Client: The target is a bacterial acyl carrier protein: MDETQVLAKFRDVFADVMDIDDPEIGMESTAKDFEEWDSLSNIRLVVAVERAFGTRFSNADIEGFSCVGDLVRALVARAG

The starting antibody Fv, with heavy (H:) and light (L:) chains each numbered sequentially, is: VH: EVQLLESGGGLVQPGGSLRLSCAASGFTISKYSMSWVRQAPGKGLEWVSAILANGGSTYYADSVKGRFTISRDNSKNTLYLQMNSLRAEDTAVYYCAKGYYKFSYWGQGTLVTVSS VL: DIQMTQSPSSLSASVGDRVTITCRASQSISGALNWYQQKPGKAPKLLIYAANLLQSGVPSRFSGSGSGTDFTLTISSLQPEDFATYYCQQSSDSGLYTFGQGTKVEIK

Folding the sequences together gives this model.
């Protein structure tokens, strides 16, 4: 999967977790861009992303993500 | 349960003005990107304008820039398109659509006819 | 502006046929390409988004492929309800969407 495909799949996961249809998410998006994205929903988001992509993130990985783009690039790297 | 209902279409002379409305139900309009898409009789789809949820930024196709204004009234859960300086080529069915990366919900459209 | 060109403009096909429609972007849009179906007098219906993702409720005989500039919509076995006009649409330039000119699929 390339970045565009990973971002699209991530967007679907985010939409489900946050209950927002077709959220305005790009590579530069951060938690500040969405009121629904807080520390609790971030935990649910990470778990849902891990399940959807068949992967696991360490606490160091999660702490290192400053935007959606960082997460997407990490997912692309793990796919291959 | 998501429904979009356009209204305000009709017959108008060239140079005239018209305001279209799109009443939204089943969701809070201010939380989502909304667009107007038009289709001239017997022709294809043409995107016209969008208003984004985040920051409320507005965008226009070159063909309508400076003449059309997209807006919304969150208290009425309604999207608007103010059309000024109308031309014959603006004759079309105007659809209201919900979405940012994909238009997953559409109204049934309202016909605007610009003719002398 | 990104121009979207569909091919063919129209085609005739029989029930059960495999139908292929193509869409070309004037510049790379990566995978930000959607497909819509429209029947006469009706609003468009989203079929495929992000080049190859099937919208909920859309039959699996519809599929999409491509990336960059060249994209394909395929109907694996055409059904009577599939006679319609199909549009591609790019969403890579947020807030500046463009549609292809459409492809009419008619009964042979």
């Amino acid at each position: 999967m390339d970045e565009t495909q990973v971002l699209a799949k991530f967007r679907d996961v985010f939409a489900d977790v946050m209950d927002i249809d077709d959220p305005e998410i790009g590579m530069e998006s951060t938690a500040k861009d969405f009121e629904e994205w807080d520390s609790l929903s971030n935990i649910r988001l990470v778990v849902a992303v891990e399940r959807a992509f068949g992967t696991r993130f360490s606490n160091a990985d999660i702490e290192g993500f400053s935007c959606v783009g960082d997460l997407v690039r990490a997912l692309v790297a793990r796919a291959g | 349960e998501v429904q979009l209902l356009e209204s305000g279409g009709g017959l108008v002379q060239p140079g005239g003005s018209l305001r279209l409305s799109c009443a939204a139900s089943g969701f809070t309009i201010s939380k989502y990107s909304m667009s107007w898409v038009r289709q001239a009789p017997g022709k294809g789809l043409e995107w016209v304008s969008a208003i984004l949820a985040n920051g409320g930024s507005t965008y226009y196709a070159d063909s309508v820039k400076g003449r059309f204004t997209i807006s919304r009234d969150n208290s009425k859960n309604t999207l608007y398109l103010q059309m000024n300086s109308l031309r014959a080529e603006d004759t079309a069915v105007y659809y209201c659509a919900k979405g940012y990366y994909k238009f997953s919900y559409w109204g049934q459209g309202t016909l605007v006819t610009v003719s002398s | 502006d990104i121009q979207m060109t569909q091919s063919p403009s129209s085609l005739s096909a029989s029930v059960g046929d495999r139908v292929t429609i193509t869409c070309r972007a004037s510049q790379s849009i990566s995978g930000a390409l959607n497909w819509y179906q429209q029947k006469p007098g009706k609003a468009p219906k989203l079929l495929i988004y992000a080049a190859n993702l099937l919208q909920s409720g859309v039959p699996s005989r519809f599929s999409g492929s491509g990336s960059g500039t060249d994209f394909t919509l395929t109907i694996s076995s055409l059904q009577p309800e599939d006679f319609a006009t199909y549009y591609c649409q790019q969403s890579s330039d947020s807030g500046l969407y463009t549609f292809g000119q459409g492809t009419k699929v008619e009964i042979k």

Consultant: All structures here are computed, so every effect on binding is a prediction, not a measurement.

Client: Evaluate N to Y at position H:54 with G to Q at position L:31.

Consultant: This variant probably underperforms the starting design by far. Originally, H:N54 in CDR-H2 makes a backbone hydrogen bond to target E24, and L:G31 in CDR-L1 grazes target T4. With both enlarged, no reliable pose emerges. Crowding is plausible, but either mutation could be responsible.

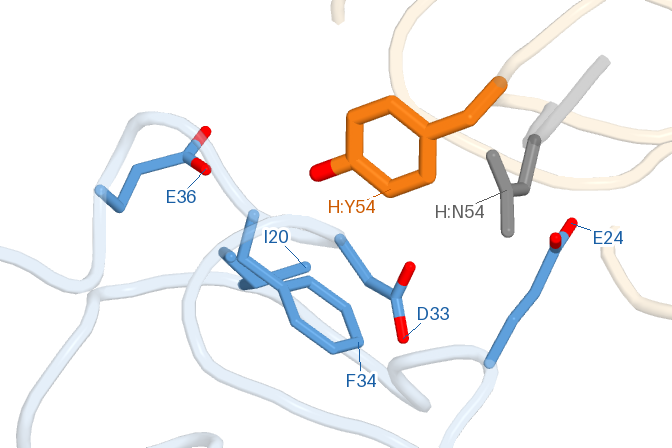
N to Y at H:54, overlaid on the earlier pose near E24, F34 and E36, with the old side chain gray, the new orange and target residues blue. These views use one predicted model apiece and draw its polar contacts as dashes; some don't hold up in repeat predictions, and the text doesn't count them.

Client: Is binding preserved with N to L at position H:54 and G to S at position L:31?

Consultant: Preserved and improved, the prediction says, so this becomes the template, the design to build on. H:L54 keeps the backbone bond and rests against target E24 and F34. L:S31 hydrogen-bonds to target D2 and fits against T4 and Q5. Elsewhere, H:Y32 and L:N52 gain hydrogen bonds, while H:K102 and L:S30 lose contacts. Leucine suits an aromatic neighbor and serine an acidic one, so both may help.

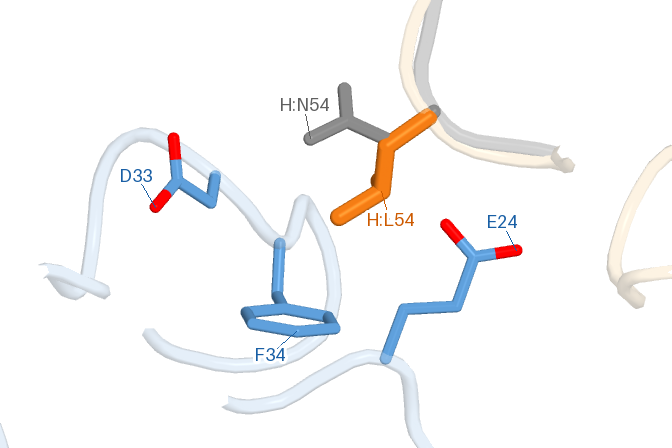
N to L at H:54, beside target E24, D33 and F34.

Client: Do K to L at position H:98 and S to I at position L:31 make a better or worse binder?

Consultant: A much worse predicted binder, with no dependable pose. In the template, H:K98 in CDR-H3 forms a salt bridge with target D21, and the L:S31 hydroxyl can bond to D2. Neither hydrocarbon replacement offers such polar pairing, so either loss might matter.

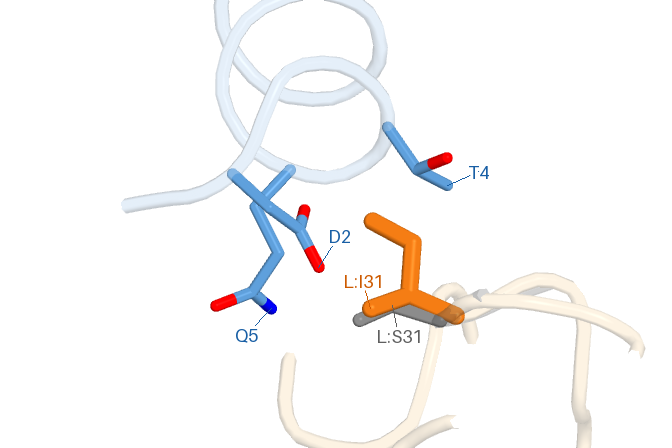
S to I at L:31, overlaid on the earlier pose near target D2, T4 and Q5.

Client: Does Y to K at position H:100, with S to N at position L:30, reduce affinity?

Consultant: No, predicted affinity rises greatly, and both mutations enter the template. H:K100 lies against target E24 as the tyrosine did, but drops the backbone bond to D22. L:N30 only brushes D2 and T4, where serine brushed T4. Around them, H:S33 gains a hydrogen bond to E24, H:Y105 to D21 and L:S31 to D2, while H:K31 loses its salt bridge to E36 and H:Y32 its packing on I20 and D21. Positive charge may suit this acidic loop, though neither mutation is tested alone.

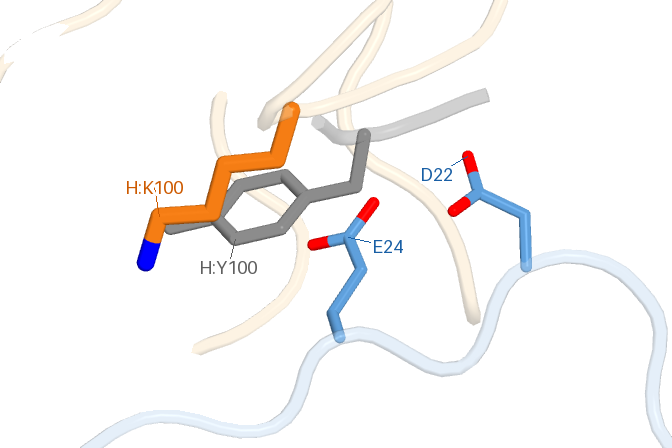
Y to K at H:100, beside target D22 and E24.

Client: How do N to L at position L:30 and Y to H at position L:49 compare with the template?

Consultant: They probably underperform it. L:L30 now packs against target T4. At framework position L:49, histidine keeps tyrosine's hydrogen bond to target D12 but loses its packing there. That loss may outweigh the gains, which include an H:K102 salt bridge to D12 and L:L53 contact with K9, though the leucine at L:30 could also contribute.

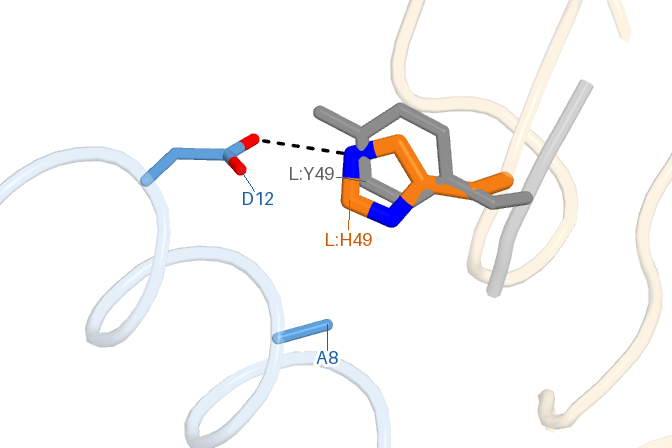
Y to H at L:49, beside target A8 and D12.

Client: Does binding survive Y to N at position L:49 alone?

Consultant: It is sharply reduced in the prediction. L:Y49 both bonds to and lies against target D12, whereas asparagine merely skims A8. Polarity alone seems insufficient: this helical site apparently needs tyrosine's reach and broad ring.

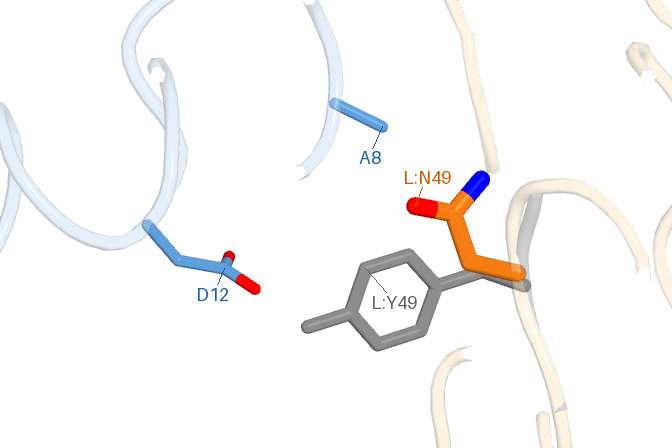
Y to N at L:49, near target A8 and D12.

Client: Is the binder better or worse with K to F at position H:100 and K to Y at position H:102?

Consultant: Far worse, by prediction, and no credible pose is found. The template's H:K100 rests on target E24, and H:K102 lightly touches D12 and D22. Removing two positive charges beside these acids may be the cause.

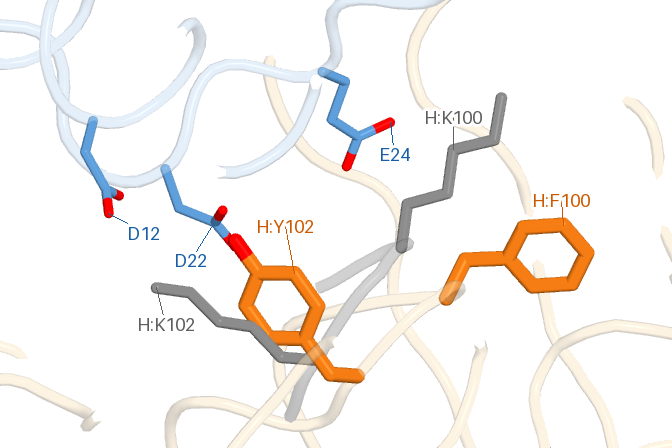
K to F at H:100 and K to Y at H:102, overlaid on the earlier pose near target D12, D22 and E24.

Client: Do K to R at position H:100 and S to I at position L:31 lower affinity?

Consultant: Yes, predicted affinity falls steeply, with the pose unresolved. Arginine keeps the charge near target E24, while isoleucine removes the hydroxyl facing D2. Both variants containing L:I31 fare badly, which casts suspicion on it without clearing arginine.

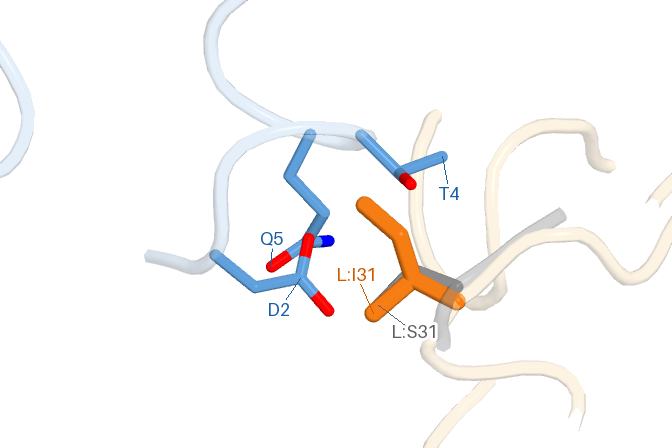
S to I at L:31, superimposed on the earlier pose beside target D2, T4 and Q5.

Client: Evaluate K to Y at position H:102 by itself.

Consultant: It probably underperforms the template. Both side chains make only glancing contact with target D12 and D22, and H:Y32 and H:K98 even gain contacts with D22. The contacts don't explain the decline; lost electrostatic attraction might. The earlier double mutation fares worse, suggesting that H:F100 adds a penalty there.

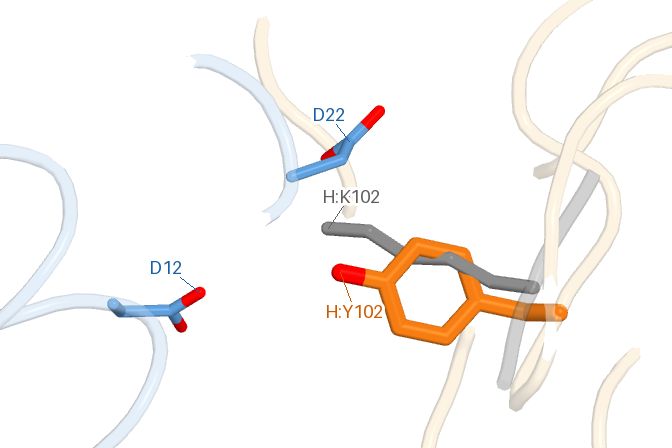
K to Y at H:102, near target D12 and D22.

Client: Is binding preserved with S to K at position H:104?

Consultant: Preserved and improved in the model, making this the template. The serine in CDR-H3 hardly reaches target D22, whereas lysine forms a salt bridge with D21. Its length and positive charge likely account for the gain.

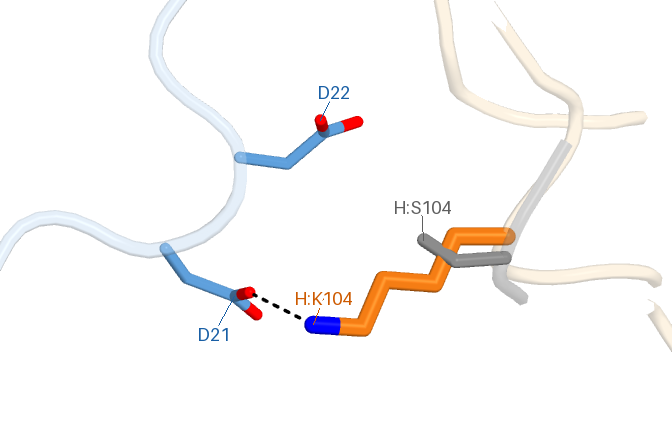
S to K at H:104, beside target D21 and D22.

Client: Do Y to F at position H:32 and G to L at position H:99 give a better or worse binder?

Consultant: A much worse one is predicted. H:F32 in CDR-H1 keeps tyrosine's packing against target E24 and adds P23. H:G99 sits lightly against D22 and E24, but leucine makes no lasting target contact. H:K98 gains a salt bridge to D22, while L:L53 leaves A8. Replacing glycine may distort CDR-H3, although the missing tyrosine hydroxyl could matter too.

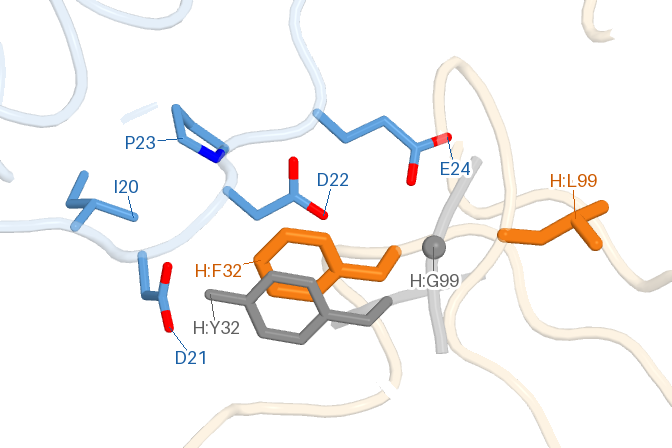
Y to F at H:32 and G to L at H:99, beside the target loop from I20 to E24.

Client: Does Y to S at position H:101, with S to W at position L:31, weaken binding?

Consultant: Yes, predicted binding drops heavily, and no trustworthy pose remains. H:Y101 normally lies against target R11, E24 and I25 and hydrogen-bonds to the I25 backbone, a span serine is unlikely to cover. Tryptophan may also crowd the site that L:S31 fills beside D2, T4 and Q5. Their effects can't be separated.

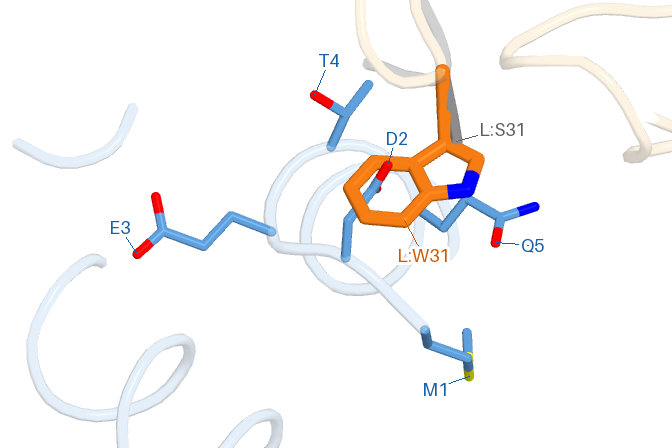
S to W at L:31, overlaid on the earlier pose near target M1 through Q5.

Client: Assess S to G at position H:33 with Y to F at position L:49.

Consultant: This probably falls far below the template, and its placement is uncertain. Each mutation removes a hydroxyl facing an acid: H:S33 bonds to target E24, and L:Y49 to D12. Phenylalanine keeps the ring, but the accompanying glycine prevents judging whether a ring alone suffices.

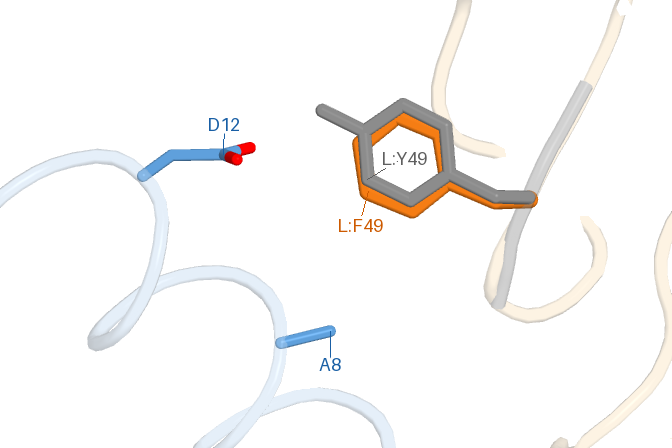
Y to F at L:49, overlaid on the earlier pose near target A8 and D12.

Client: Does binding hold with A to S at position H:53?

Consultant: Yes, predicted binding is essentially preserved, and the template keeps alanine. Serine turns a faint contact with target E24 into a hydrogen bond, while L:S31 loses its packing against Q5. E24 already bonds to H:S33, so another partner may add little.

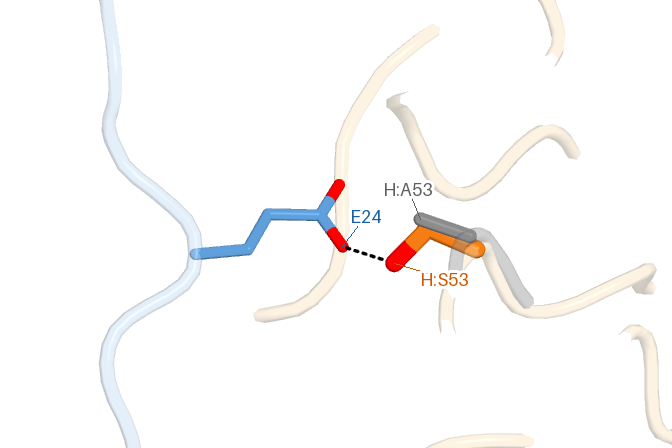
A to S at H:53, beside target E24.

Client: Is it a better or worse binder with K to R at position H:104 and Y to K at position H:105?

Consultant: A worse predicted binder. H:R104 keeps the salt bridge to target D21 and adds packing against D22, and H:K98 also pairs with D21. However, H:K105 has no persistent target contact, whereas tyrosine bonds to and packs against D21. Losing that tyrosine is the likelier cause.

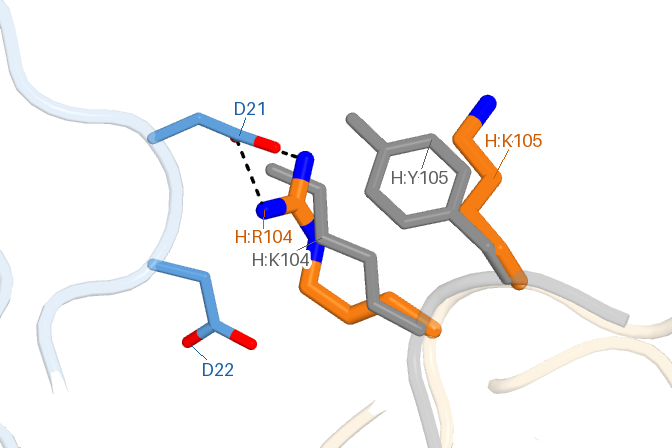
K to R at H:104 and Y to K at H:105, near target D21 and D22.

Client: Which design is best overall?

Consultant: The template carrying H:L54, H:K100, H:K104, L:N30 and L:S31. It is predicted to bind far better than the starting design, with a confidently modeled interface: VH: EVQLLESGGGLVQPGGSLRLSCAASGFTISKYSMSWVRQAPGKGLEWVSAILALGGSTYYADSVKGRFTISRDNSKNTLYLQMNSLRAEDTAVYYCAKGKYKFKYWGQGTLVTVSS VL: DIQMTQSPSSLSASVGDRVTITCRASQSINSALNWYQQKPGKAPKLLIYAANLLQSGVPSRFSGSGSGTDFTLTISSLQPEDFATYYCQQSSDSGLYTFGQGTKVEIK

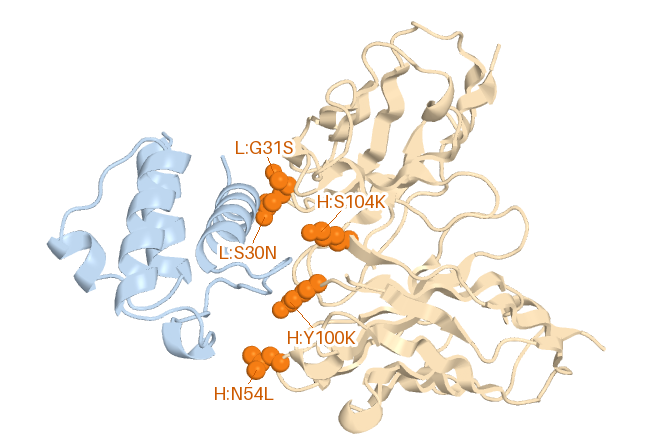
The final complex, with the target pale blue, the binder pale orange and side chains differing from the start as orange spheres.

Client: What does this target want from a binder?

Consultant: The predictions favor lysines and hydroxyl-bearing residues facing its acids. At the target's loop, H:K104 pairs with D21 and H:K102 with D22, while H:K100, H:Y32 and H:S33 engage E24. Tyrosines supply both packing and hydrogen bonds: H:Y101 across R11 and I25, H:Y105 at D21, and L:Y49 at D12. Near the target's N-terminus, small, polar L:S31 fits D2, T4 and Q5, with L:A50 and L:N52 bonding to Q5 and L:L53 resting on A8.

The predictions disfavor shortening L:Y49 or trading H:K102 for tyrosine, each tested alone. Paired mutations also caution against bulk at L:31 or H:99, and against giving up H:Y101 or H:Y105, even for more positive charge.